Engineer: This site asks an antibody to cover nonpolar helix surfaces while accommodating the acidic loops beside them. The target is a co-chaperone DjlA N-terminal domain-containing protein from Alphaproteobacteria.

Target sequence: MISHQDALIYTMVMVSAADNDITDAELSAMARRVRYLPVFAGFDSERLTEVTRDCAARLGEEDGLDNTLILIRDALSKKMRETAYVFACEIVLSDGEISQEELRILELIRHRLDIDRLVGSAIERAMAARYLRPGDV

Starting Fv, with heavy (HC) and light (LC) chains: VH: EVQLVQSGAEVKKPGSSVKVSCKASGGTFSKATFSWVRQAPGQGLEWMGGISPFAGTANYAQKFQGRVTITADESTSTAYMELSSLRSEDTAVYYCARGANFAGGGAISWGQGTLVTVSS VL: NFMLTQPHSVSESPGKTVTISCTRSSGDIRDYYVYWYQQRPGSAPTTVIYRNDKRPSGVPDRFSGSIDSSSNSASLTISGLKTEDEADYYCQSSKLFSPFGVFGGGTKLTVL

Analyst: Every structure and outcome here is computed, and none has experimental confirmation. Numbering runs sequentially along each chain, not by an antibody scheme. Each mutant is compared with the working design, the best so far.

Engineer: Would HC A55Q + HC F102Y lose grip on the target?

Analyst: Yes, its predicted grip loosens greatly. HC A55 originally rests against target A56 and A57, and HC F102 against target A17, I22 and A56. The mutant has no reliable pose. Larger, more polar groups may suit these nonpolar surfaces poorly, but either substitution could be responsible.

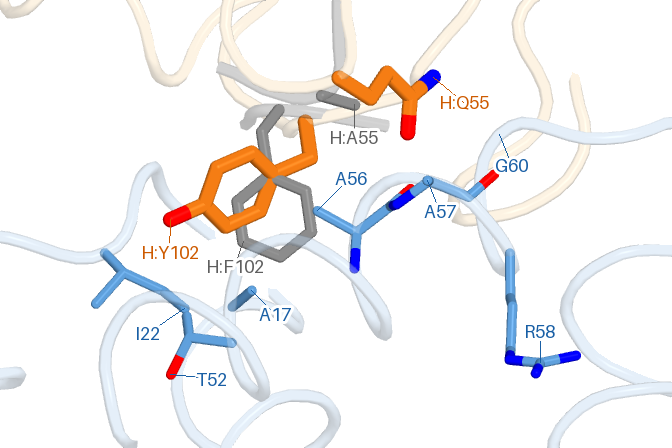
HC A55Q + HC F102Y near target A17, I22, A56 and A57, with old side chains gray, new ones orange and target residues blue. In every panel, a dashed line is a polar contact in that particular model; a bond that most other predictions lack is treated as absent in the text.

Engineer: Is HC A55G + LC R51E better, worse or the same?

Analyst: Far worse, by prediction. LC R51 hydrogen-bonds to the backbone of target A18 and D19 and forms a salt bridge with target E101. Glutamate could repel these acids, while glycine removes the HC A55 methyl. Without a trustworthy pose, both explanations remain inferences.

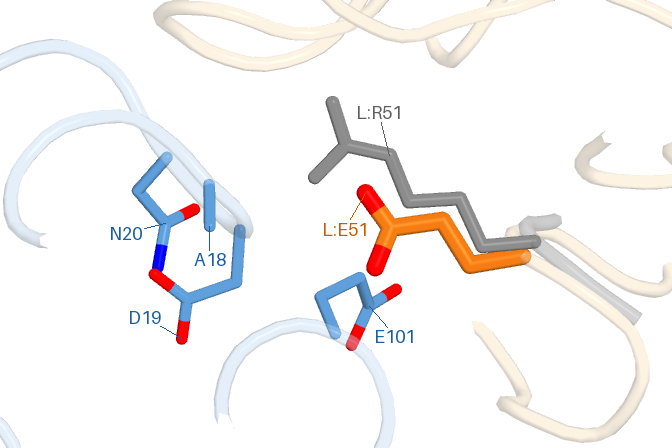
LC R51E overlaid on the earlier pose, near target A18, D19 and E101.

Engineer: Would LC K54D + LC P99Q bind less well?

Analyst: No, it is predicted to bind far better, and becomes the working design. LC position 54 gives up its salt bridge to target E101. LC Q99 keeps proline's contact with target G60 and adds a backbone-to-backbone hydrogen bond, plausibly because glutamine has the backbone NH that proline lacks. LC S98 gains bonds to the backbone of target E61 and E62, and LC F97 reaches target I105, although HC N59 loses its bond to target G60. Neither substitution can take sole credit.

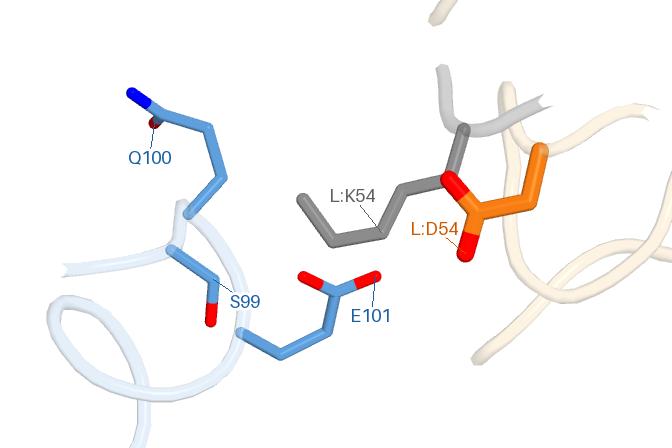
LC K54D beside target S99, Q100 and E101.

Engineer: Is HC N101S + HC A103V predicted to be the better binder?

Analyst: Yes, predicted better, and both substitutions carry forward. HC N101 bonds to the backbone of target A17 and touches target N20 and D21; the shorter serine bonds to the backbone of N20 instead. HC V103 reaches target A56, where alanine has no stable contact, so added nonpolar coverage may help. Elsewhere, LC N52 gains a bond to target E101 and LC R30 meets target R104, while bonds to target D19 and E62 disappear.

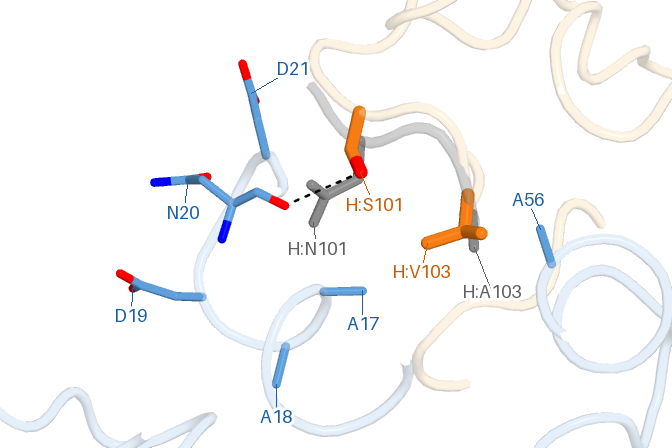
HC N101S + HC A103V with target A17, N20, D21 and A56.

Engineer: Would HC G99S + LC L96Y loosen the grip?

Analyst: No, the modelled grip stays about the same, so the working design stands. HC position 99 has no lasting contact either way. LC Y96 keeps leucine's contacts with target L65 and I105, adds target L108 and hydrogen-bonds to target R104. Loss of the salt bridge from HC K31 to target D24 may offset that.

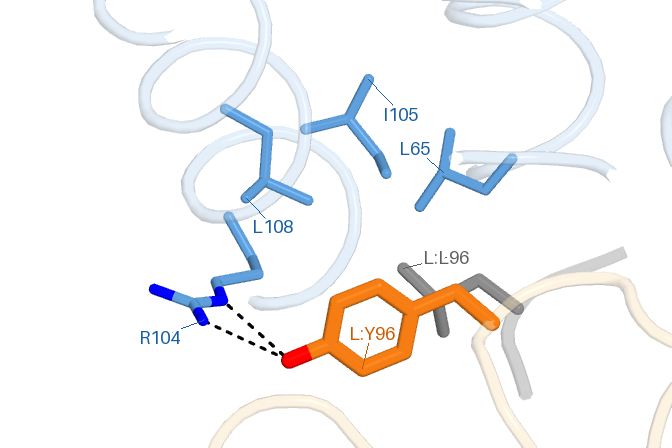
LC L96Y among target L65, R104, I105 and L108.

Engineer: How does HC A100N + LC D54K compare: better, worse or the same?

Analyst: About the same in the prediction, and it is not kept. HC position 100 only grazes target D21 with either residue. Lysine restores the salt bridge to target E101, while LC N52 loses its bond there. That bridge seems to offer little net benefit.

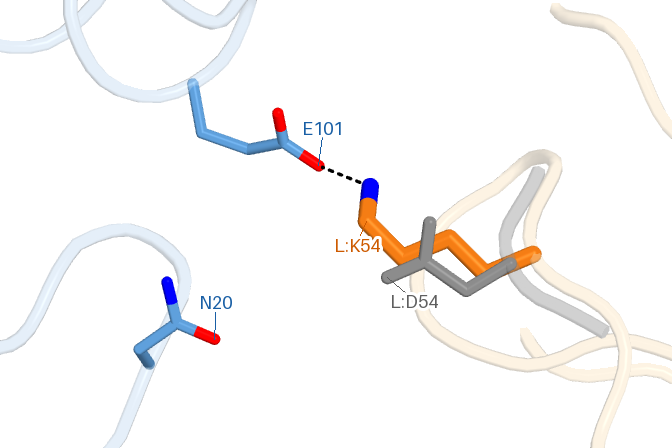
LC D54K near target N20 and E101.

Engineer: Would HC A55M + LC R51G bind less well than the working design?

Analyst: Yes, predicted binding is far weaker. LC R51 by now only brushes target A17 through N20 and E101, whereas HC A55 still sits against target A56 and A57. Methionine may crowd that helix, or glycine may loosen the LC loop; no dependable pose emerges to settle it.

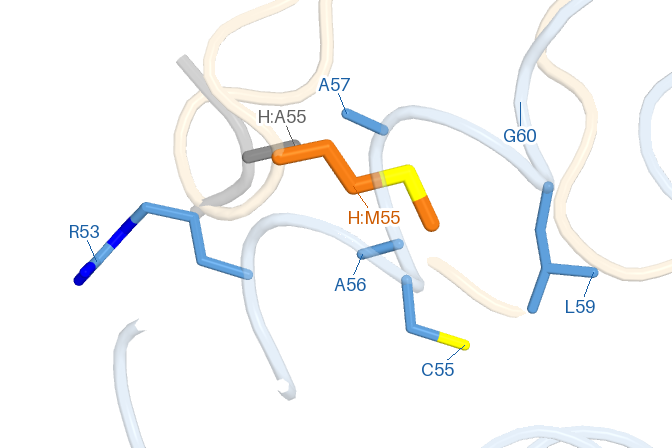
HC A55M overlaid on the earlier pose, near target R53, A56 and A57.

Engineer: Does HC V103P + LC L96R come out as the better binder?

Analyst: No, it is predicted comparable and is set aside. Proline preserves valine's contact with target A56. Arginine gives up leucine's packing against target L65 and I105 and sits near the like charge of target R104. The contacts do not explain why this is tolerated.

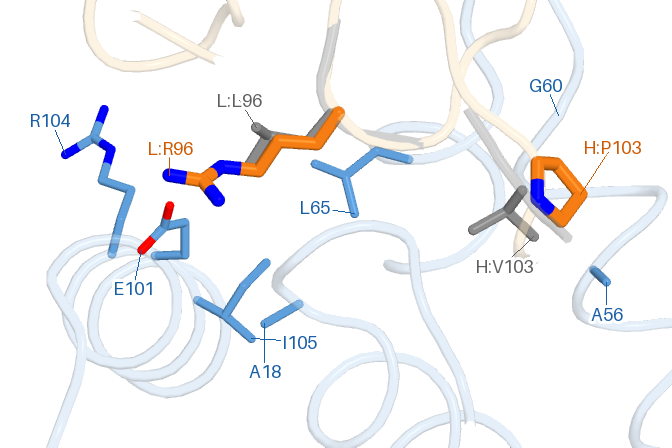
HC V103P + LC L96R with target A56, L65, R104 and I105.

Engineer: If HC A55L + LC F100Y were made, would it lose grip?

Analyst: Yes, a large loss is expected. The working design has HC A55 against target A56 and A57, and LC F100 against target E61 and E62; the mutant cannot be placed confidently. Glutamine, glycine, methionine and leucine at HC position 55 all accompany large losses. That suggests an alanine-sized fit, although each comes with another substitution.

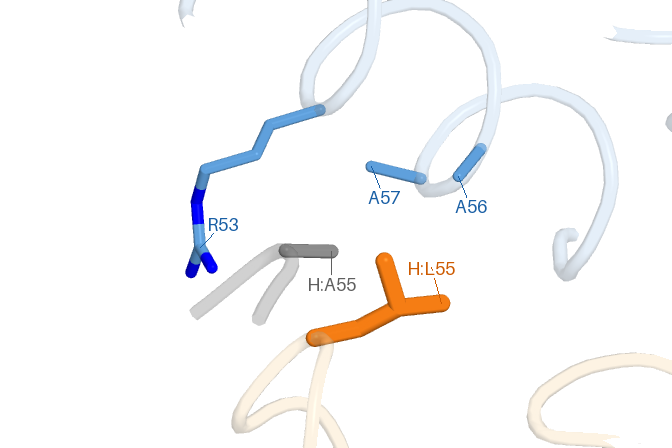
HC A55L beside target R53, A56 and A57.

Engineer: Is HC A100R + HC V103P better, worse or unchanged?

Analyst: Predicted worse. Arginine only skims target N20 and D21, adding little over alanine. Proline this time loses the contact with target A56 and merely brushes target L59, and the LC N52 bond to target E101 goes too. Since proline is tolerated in the earlier mutant, arginine or the combination is the likelier cause.

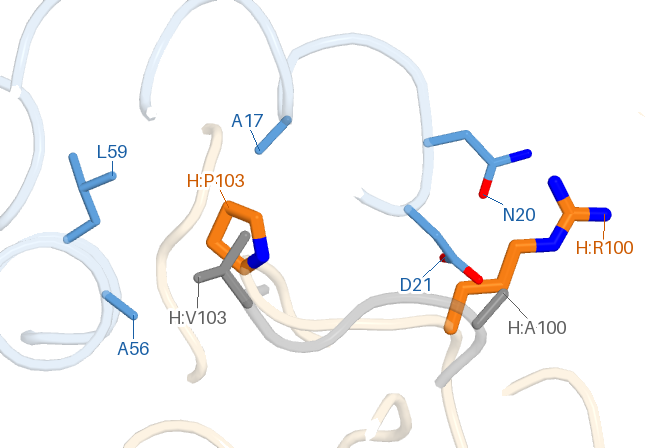
HC A100R + HC V103P near target N20, D21, A56 and L59.

Engineer: Would LC D28G + LC R30I weaken binding?

Analyst: No, it is predicted to bind about as well, so the working design stays. Glycine drops a marginal contact with target R104. Isoleucine removes a positive charge beside that arginine and bonds to it through the backbone. However, LC D31 loses its salt bridge to the same residue, so the changes may cancel.

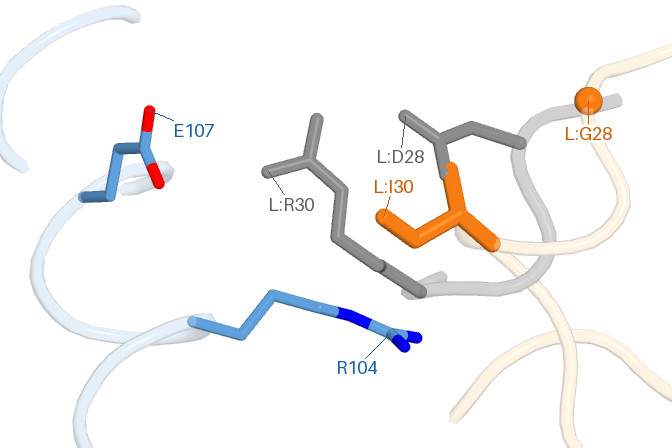
LC D28G + LC R30I beside target R104 and E107.

Engineer: Is HC V103A + LC S98I predicted to bind better?

Analyst: No, predicted far worse. HC V103 covers target A56, and LC S98 bonds to the backbone of target E61. Alanine has less reach and isoleucine has no hydroxyl, so both interactions could suffer, but the mutant's pose is too uncertain to tell.

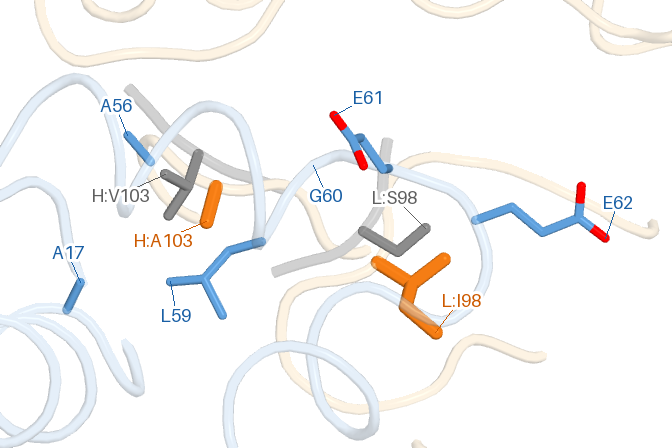
HC V103A + LC S98I with target A56, G60, E61 and E62.

Engineer: Would LC L96Y + LC F97I lose hold of the target?

Analyst: Yes, its computed hold weakens sharply. LC F97 lies among target M14, A17, A18, L59, L65 and I105, and isoleucine retains only A17, A18 and L59. LC Y96 keeps leucine's partners and adds target R104. Tyrosine is tolerated earlier, which points to the lost ring at LC position 97.

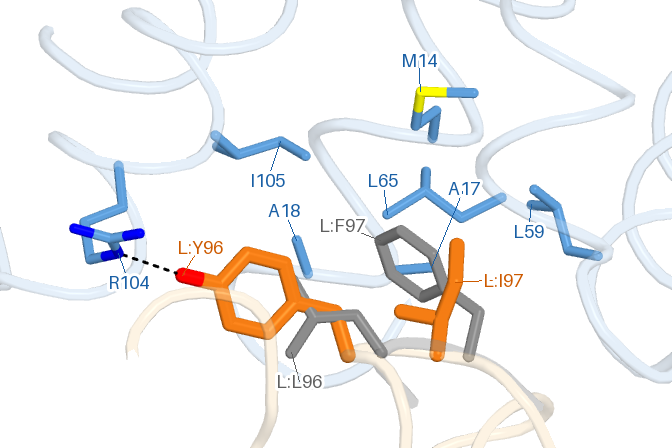
LC L96Y + LC F97I among target M14, A18, L59, L65 and I105.

Engineer: Is LC K95S + LC F97I better, worse or level with the working design?

Analyst: Far worse, as modelled. Serine loses lysine's salt bridge to target D63, isoleucine again misses target M14 and I105, and LC Q99 loses its backbone bond to target G60. Both mutants containing LC F97I fare badly, suggesting that a smaller, branched side chain underfills this hydrophobic patch.

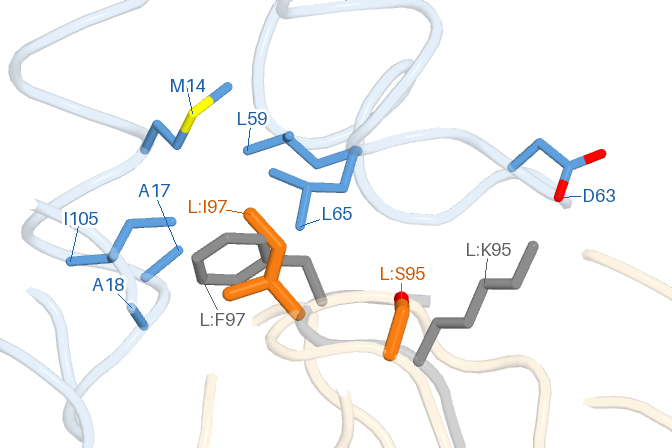
LC K95S + LC F97I with target M14, D63, L65 and I105.

Engineer: Would HC F54D + LC D28Q bind less well?

Analyst: Yes, far less well in the prediction. HC F54 lies across target T52, R53 and A56, whereas LC D28 hardly reaches target R104. Trading a broad ring for a small charged group is the likelier cause, though there is no credible pose to check.

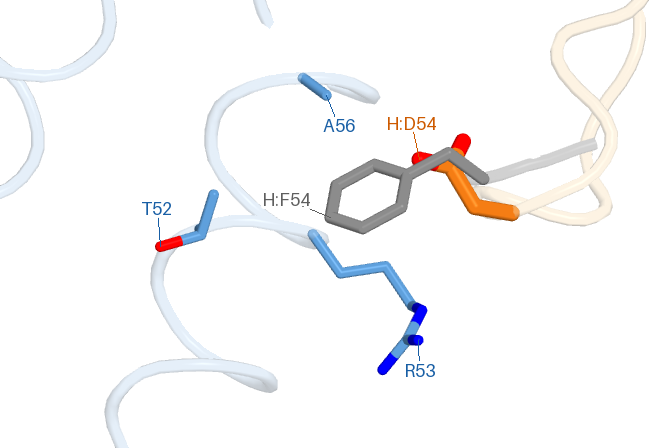
HC F54D overlaid on the earlier pose, beside target T52, R53 and A56.

Engineer: Is HC V103Y + LC Y33N the better binder?

Analyst: No, predicted worse. HC Y103 trades valine's contact with target A56 for packing against target A17 and I22, plus bonds to the backbone of target A17 and N20. LC N33 loses tyrosine's bond to the backbone of target A18 and its contact with target E101. The HC K31 salt bridge to target D24 also goes. The losses apparently outweigh the gains.

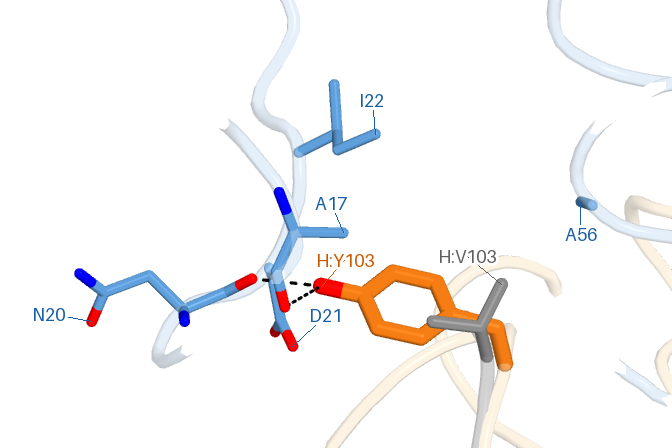
HC V103Y near target A17, N20, I22 and A56.

Engineer: Which design is best overall?

Analyst: The one carrying HC N101S + HC A103V + LC K54D + LC P99Q. It is predicted to bind far better than the start, with a confidently modelled interface.

Its sequence: VH: EVQLVQSGAEVKKPGSSVKVSCKASGGTFSKATFSWVRQAPGQGLEWMGGISPFAGTANYAQKFQGRVTITADESTSTAYMELSSLRSEDTAVYYCARGASFVGGGAISWGQGTLVTVSS VL: NFMLTQPHSVSESPGKTVTISCTRSSGDIRDYYVYWYQQRPGSAPTTVIYRNDDRPSGVPDRFSGSIDSSSNSASLTISGLKTEDEADYYCQSSKLFSQFGVFGGGTKLTVL

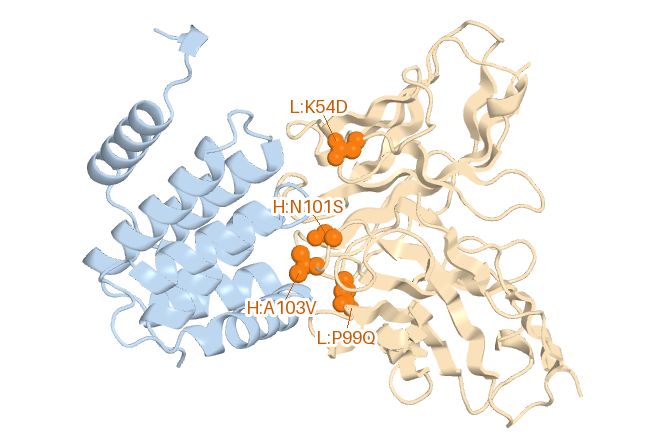
The final complex, with the target pale blue, the binder pale orange and side chains that differ from the start as orange spheres.

Engineer: What does this target want from a binder?

Analyst: The predictions favor aromatic rings on its helices: LC F97 in the patch around target M14, L65 and I105, and HC F54 across target T52, R53 and A56. Around target A56, they favor small HC A55 and compact, nonpolar HC V103, alongside HC F102. Along the target's loops, they favor hydrogen bonds to its backbone, from HC S101, LC Y33, LC S98 and the main chain of LC Q99.

Salt bridges from HC K31, LC D31 and LC K95 remain, but adding one at LC position 54 brings no evident gain, and LC position 96 tolerates varied side chains. The predictions argue against resizing HC A55, removing the rings of HC F54 or LC F97, or placing an acid at LC position 51. Because every substitution comes paired with another, these single-position preferences remain inferences.